# A nanobody against the strand surface of Fel d 4

The surface covered by this nanobody lay mainly across the β-strands of the cat allergen Fel d 4, extending onto a neighbouring loop. It presented aromatic and aliphatic side chains among threonines and lysines.

Target sequence: HEEENVVRSNIDISKISGEWYSILLASDVKEKIEENGSMRVFVEHIKALDNSSLSFVFHTKENGKCTEIFLVADKTKDGVYTVVYDGYNVFSIVETVYDEYILLHLLNFDKTRPFQLVEFYAREPDVSQKLKEKFVKYCQEHGIVNILDLTEVDRCLQARGSEVAQDSSVE

Starting nanobody: QLQLVESGGGLVQAGGSMRLSCAASGSIIDALMGWHRQAPGKQRELVAAIYVGSTYYDDSVKGRFTISRDNTKNTVYLQMNSLKVEDTAVYYCARGSIDDDLYNSYWGQGTQVTVSS

Folding the sequences together gives this model.
């Protein structure tokens, strides 16, 4: 893993398609990422669409039950998307190593105050401590103090592919 | 420090129209701009937002309200048509940015809109 593999512009969204795992989650509004918080979601799949939009499949855990969320984010410019979910969101793909991880930074306009969300996805169910430290540093640089390591919680992994077939990456 | 100043509010009869303006003291290019409102006894709620060419509207105002902006004047507008009594609120302009100096949010002081039946 070297800095020269990190992509920060001219994102090829066909290369970010496929299965992903939510590893780290952070916000400046703790309530949004706590249990039953609207932003405490776990990615399963990202798909590049023909119109340059991105579709996301997430799971969320509500009262002990995993449910699926499907969202389509529309491109506004290179690496920047908008999506409606618990308000209006603008997010950027801050950087990616296509076969390893994605770092997303999102600004949400919610009811009473806008808030920030930072998400770290990976191709594998966990990542090195070095990458986790990179995430923490990014959050600190943006004044984001509430950070969760999602590998330590139930991420609804057994529900992946729940509509018909079980997600084989869990097994 | 960035300042946002709302104007254009007032009294209007139901079915009427009104345009709100939000003048920013700095550039709004690449900023997330929006309008929130707070009715008496209720929480503040997002009404409309604009980022570049993308817009968002709360279901309660879709088809009646239009958000727009003039980047050369650093001004965001909210055109409100077919106003209803339940649109009565203080309307606040808000700005967030994903690229400058962190994802900051700024608020104006608000402008009162009163819709009489």

Structures and binding changes alike were predicted by a computer model, not measured in the laboratory. Each candidate was made from the best design so far, the incumbent. Numbering runs sequentially along each chain, without an antibody scheme.

## The aromatic patch and its surroundings

The first candidate had alanine in place of Leu32 in the nanobody's CDR1 loop and, in CDR3, threonine in place of Leu102 and tyrosine in place of Ser105. Predicted binding hardly changed, and the starting design stayed. Leu32 had rested against target Tyr88, Val90, Leu107 and Phe109, whereas alanine reached only Phe109. A hydrogen bond from the new tyrosine to the backbone of target Pro114 may have offset that loss.

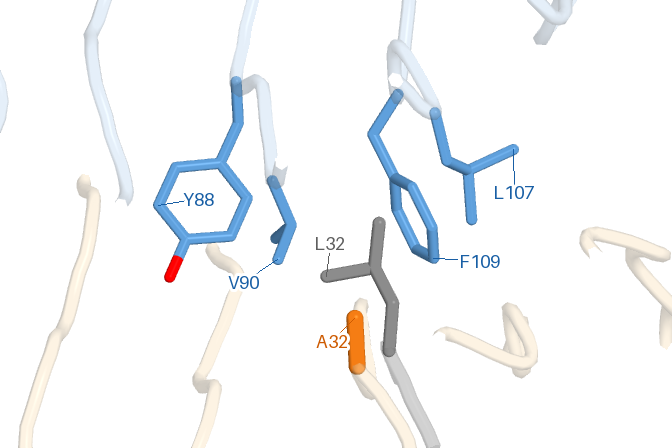
Alanine in place of Leu32 beside target Tyr88, Val90, Leu107 and Phe109, with the old side chain gray, the new one orange and target residues blue. Each close-up shows one of several predicted models, with close polar atoms joined by dashes; the discussion ignores those that don't recur across predictions.

Leucine in place of Tyr56 in CDR2, with tyrosines in place of Arg95 and Leu102, was predicted to weaken binding. The leucine still met target Val84 and Tyr88, and both new tyrosines only grazed the target. Losing the ring at 56 may have mattered, but the substitutions could not be separated.

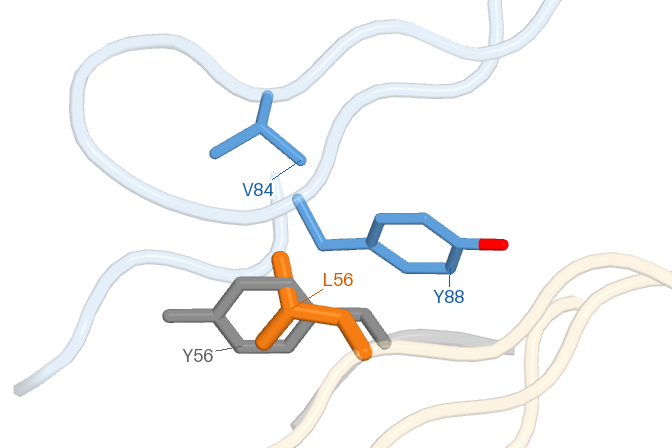
Leucine in place of Tyr56, with target Val84 and Tyr88.

Glycine in place of Asp30, with alanines in place of Leu32 and Gly96, left predicted binding about level. The salt bridge from Asp30 to target Lys77 disappeared, as did most packing at position 32, while Ala96 settled against target Leu107, Phe109 and Pro114. Gains and losses plausibly cancelled.

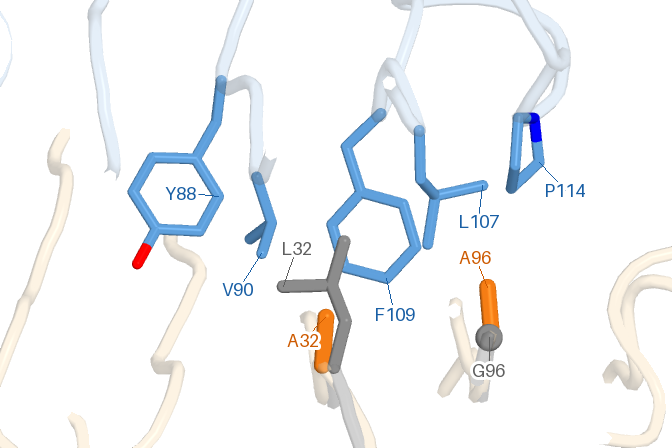
Alanines in place of Leu32 and Gly96, near target Tyr88, Leu107, Phe109 and Pro114.

Another candidate combined histidine in place of Leu102, asparagine in place of Tyr103 and isoleucine in place of Ser105, with little predicted effect on binding. Asparagine gave up the tyrosine's contacts with target His105, Leu107 and Gln116. Isoleucine kept target Pro114 and added Phe109, perhaps replacing some of the lost hydrophobic contact.

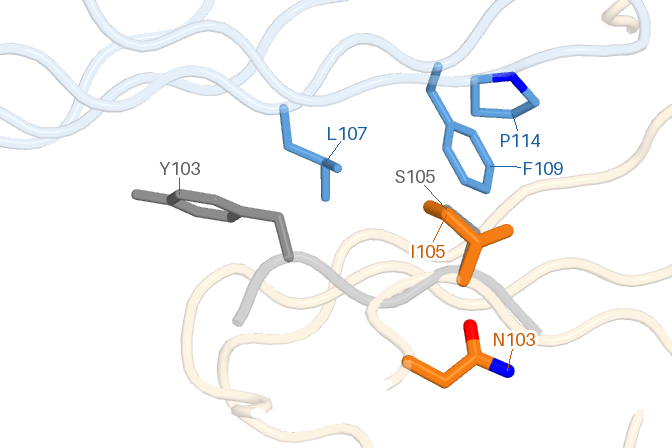
Asparagine in place of Tyr103 and isoleucine in place of Ser105 near target Leu107, Phe109 and Pro114, with the old binder overlaid on the new pose.

## The strands beneath CDR2

Glutamine in place of Tyr56, on its own, was predicted to weaken binding. Tyrosine had lain against both Val84 and Tyr88 of the target, but glutamine kept only Tyr88. A flexible, polar amide probably covered this hydrophobic spot less well than a flat ring.

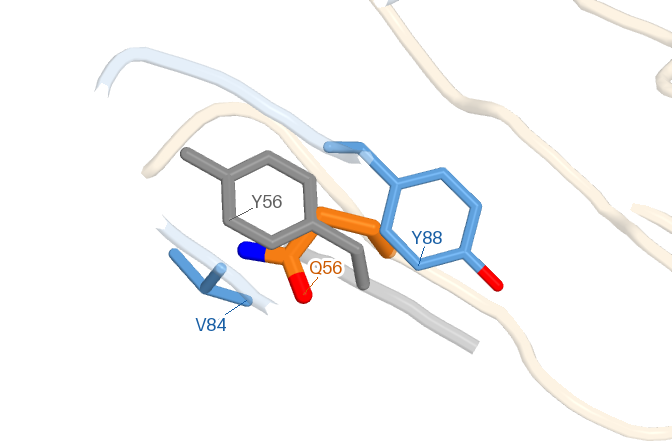
Glutamine in place of Tyr56, with target Val84 and Tyr88.

With leucine in place of Tyr51, binding was predicted to weaken. Leucine retained target Thr76 and Val90 but lost Val80, suggesting that the site needed the ring's reach as well as its hydrophobicity.

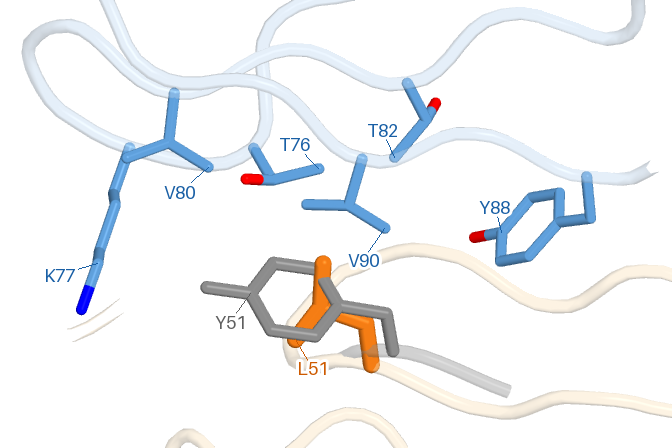
Leucine in place of Tyr51, among target Thr76, Val80 and Val90.

## Around target Leu107 and Phe109

Alanine in place of Gly96, now alone, was predicted to strengthen binding, and this candidate became the incumbent. Like glycine, the alanine only brushed target Leu107 and Phe109, so its contacts did not explain the gain. Alanine restricts backbone freedom and may have steadied CDR3, a benefit that its companion substitutions could have masked earlier.

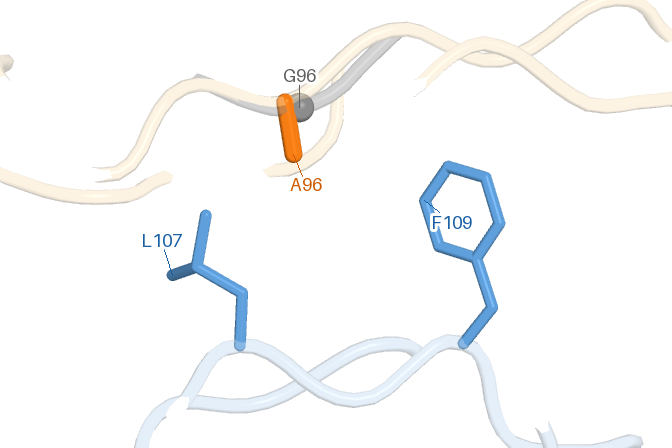
Alanine in place of Gly96, beside target Leu107 and Phe109.

Alanine in place of Leu32, valine in place of Ser54 and leucine in place of Ala94 were together predicted to weaken binding greatly. Position 32 lost target Tyr88 and Val90. Valine lacked the hydroxyl with which serine had hydrogen-bonded to target Thr82 and Tyr88, and made only a backbone bond to Tyr88. Leu94 added bulk against target Phe109 and Pro114. Since Ala32 had been tolerated in other combinations, suspicion fell on the other two substitutions, although neither was isolated.

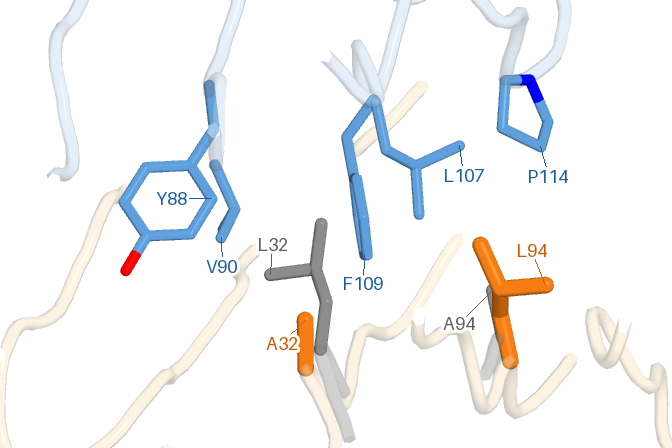
Alanine in place of Leu32 and leucine in place of Ala94, near target Tyr88, Val90, Phe109 and Pro114.

Phenylalanine in place of Tyr103 left predicted binding essentially unchanged and was not kept. The ring stayed against target Leu107 and Gln116 while exchanging Phe115 for Pro114, so the hydroxyl appeared dispensable.

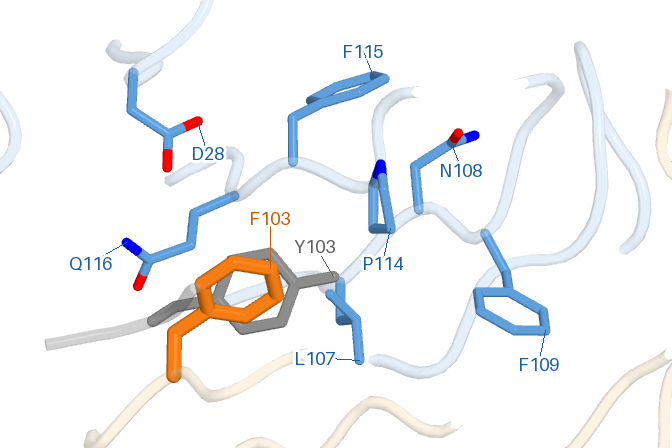
Phenylalanine in place of Tyr103, with target Leu107, Pro114, Phe115 and Gln116.

## Around target Thr76 and His105

Aspartate in place of Val52 in CDR2 was predicted neither to strengthen nor to weaken binding appreciably. Valine had skimmed target Thr76, and aspartate also approached Lys77 without forming a salt bridge. An opposite charge nearby was apparently not enough.

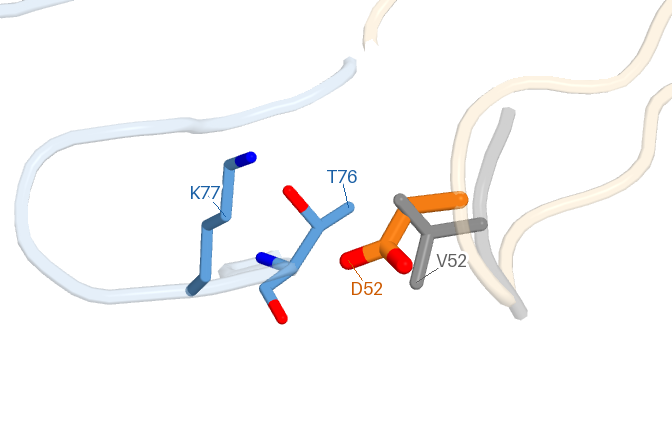
Aspartate in place of Val52, near target Thr76 and Lys77.

A candidate with asparagine in place of Ser54, leucine in place of Tyr56 and histidine in place of Ile98 was predicted to bind more weakly. Asparagine kept a hydrogen bond to target Thr82 but not to Tyr88, and leucine kept the tyrosine's partners. Histidine left target Val90 and Phe91 and formed hydrogen bonds with Ser92, His105 and His142. Polar groups must shed water to pair up, so these new bonds may have repaid too little to cover the changes in CDR2.

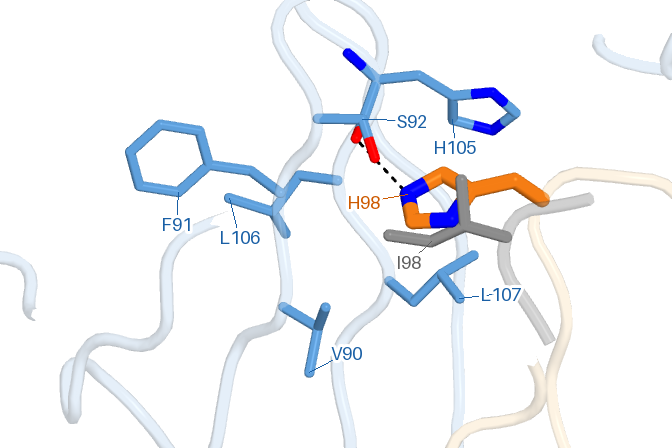
Histidine in place of Ile98, among target Val90, Phe91, Ser92, His105 and Leu107.

## From the target's Pro114 loop to its helix

Proline in place of Ser105 was predicted to weaken binding. Both residues lay against target Pro114, but binder Tyr51 and Ile98 lost contacts elsewhere. Because larger residues had been tolerated here in combinations, proline's constrained backbone and missing amide hydrogen seemed likelier causes than its size.

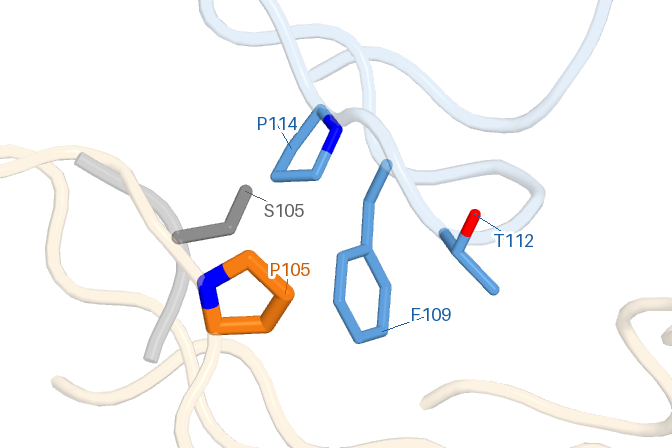
Proline in place of Ser105, beside target Phe109, Thr112 and Pro114.

Asparagine in place of Asp30, alanine in place of Leu32 and phenylalanine in place of Tyr103 made little difference to predicted binding. The salt bridge to target Lys77 became a hydrogen bond, Ala32 made only glancing contacts, and Phe103 added target Pro114. The design thus seemed to tolerate a lighter contribution from CDR1.

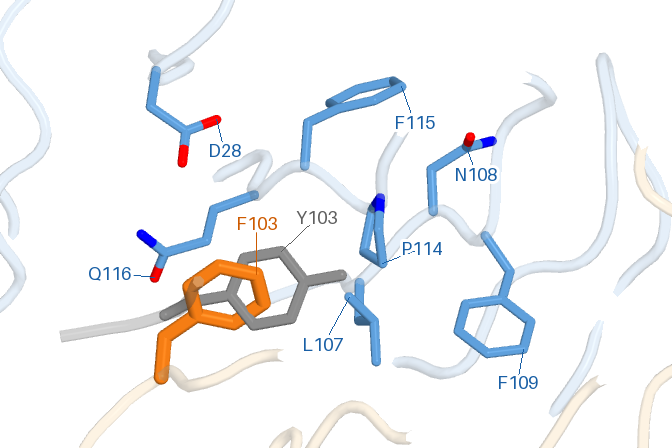
Phenylalanine in place of Tyr103, among target Leu107, Pro114, Phe115 and Gln116.

With isoleucine in place of Gly34, tyrosine in place of Arg95 and leucine in place of Asp101, predicted binding stayed about the same. Ile34 met target Phe109 and Leu101 met target His105, while Tyr95 found no lasting partner. The nanobody shifted, gaining salt bridges from its Glu45 and Asp58 to target Lys111 but losing the one to Lys77 and part of its Leu32 packing. One set of contacts had apparently been traded for another.

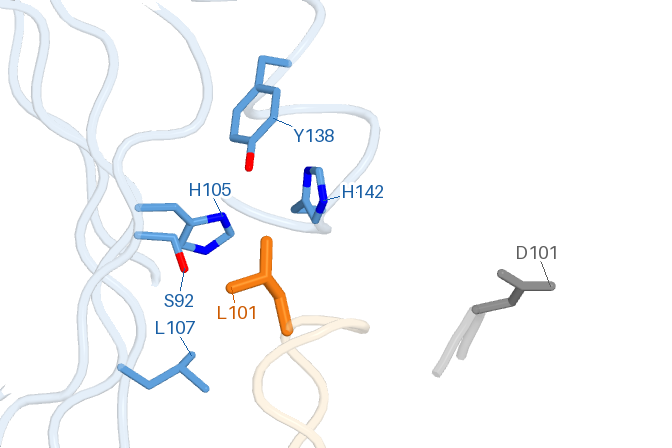
Leucine in place of Asp101 near target His105, Leu107 and His142, with the old binder overlaid on the new pose.

Phenylalanines in place of Tyr56 and Tyr103, with glycine in place of Asp101, were predicted to strengthen binding, and all three joined Ala96 in the incumbent. Phe56 kept a ring against target Val84 and Tyr88, while Phe103 spanned target Leu107, Pro114, Phe115 and Gln116. Asp101 had hovered near Glu141 and His142 in the target's helix, whereas glycine hydrogen-bonded to His142 through its backbone. Removing a negative charge near the glutamate may have helped. Phe103 alone had been neutral, but no single substitution could be credited.

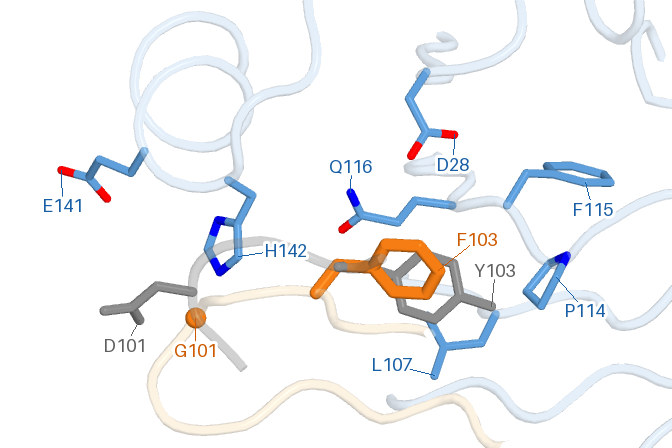
Phenylalanine in place of Tyr103 and glycine in place of Asp101, with target Leu107, Pro114, Glu141 and His142.

## The threonine edge

Arginine in place of Ser54 was predicted to weaken binding. The long side chain lay along target Asp74, Thr76 and Thr82 and bonded to the backbone of Lys75, but serine's hydrogen bonds to target Thr82 and Tyr88 vanished. As with valine and asparagine, the result suggested that a small, well-placed hydroxyl was hard to replace.

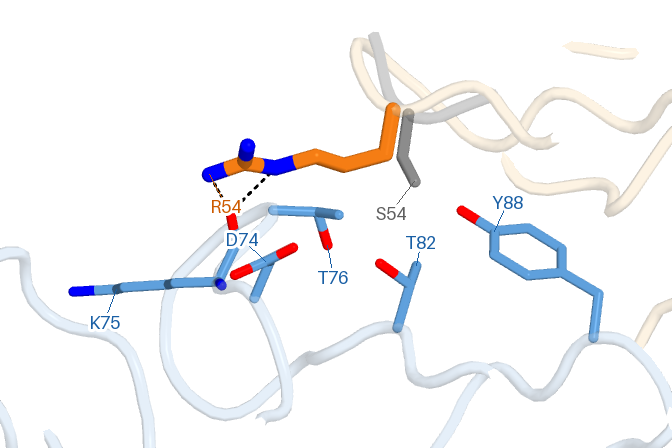
Arginine in place of Ser54, with target Asp74, Lys75, Thr76, Thr82 and Tyr88.

Aspartate in place of Val52, retried on this incumbent, had little predicted effect on binding and was set aside. Either side chain merely grazed target Thr76, consistent with a peripheral position.

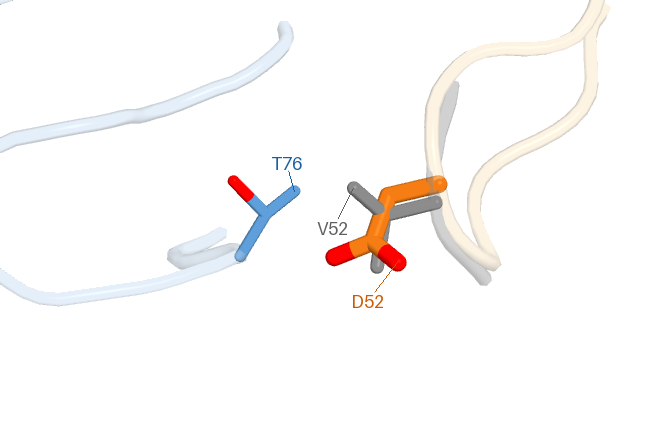
Aspartate in place of Val52, beside target Thr76.

## CDR3 over target Leu107

Alanine in place of Ser97 was predicted to strengthen binding slightly and was retained. Both residues made only faint contact with target Leu107, although binder Leu32 regained its packing there. Any benefit was probably indirect.

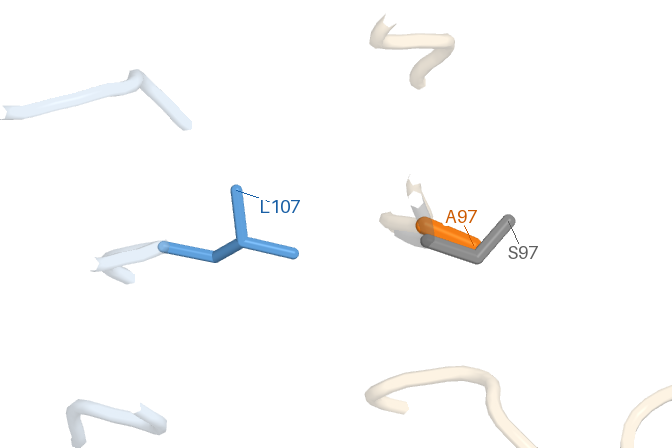
Alanine in place of Ser97, beside target Leu107.

## The interface as a whole

The best design carried phenylalanines in place of Tyr56 and Tyr103, alanines in place of Gly96 and Ser97, and glycine in place of Asp101. It was predicted to bind far more strongly than the starting nanobody, with a confidently modelled interface.

Final nanobody: QLQLVESGGGLVQAGGSMRLSCAASGSIIDALMGWHRQAPGKQRELVAAIYVGSTFYDDSVKGRFTISRDNTKNTVYLQMNSLKVEDTAVYYCARAAIDDGLFNSYWGQGTQVTVSS

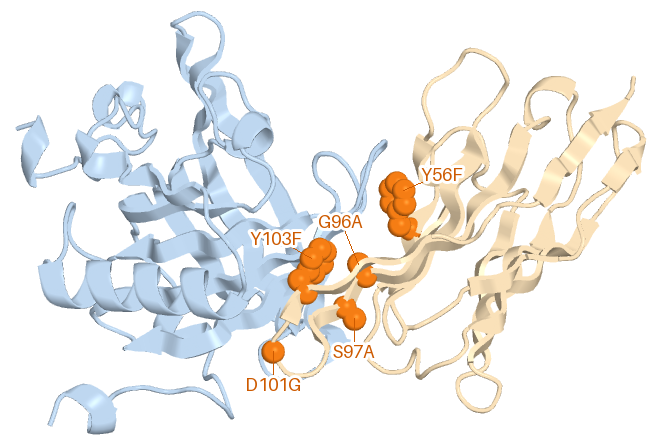
The final complex, with the target pale blue, the binder pale orange and side chains that differ from the start as orange spheres.

The predictions favored hydrophobic cover over the target's Tyr88, Val90, Leu107, Phe109 and Pro114. On the binder, the clearest preferences were for aromatic rings at 51 and 56, serine at 54 bonding to target Thr82 and Tyr88, and alanine at 96 and, more mildly, 97. Glycine at 101 and phenylalanine at 103 belonged to a favorable combination. Binder Ile98 and the framework residues His36, Leu46 and Trp107 added packing that was not tested in isolation, while Asp30, Leu32 and Val52 appeared more forgiving.

The predictions argued against removing either CDR2 ring, replacing Ser54 with larger side chains, or putting proline at binder position 105. Across this surface, they favored well-fitted rings and a precisely placed hydroxyl over simply adding contacts.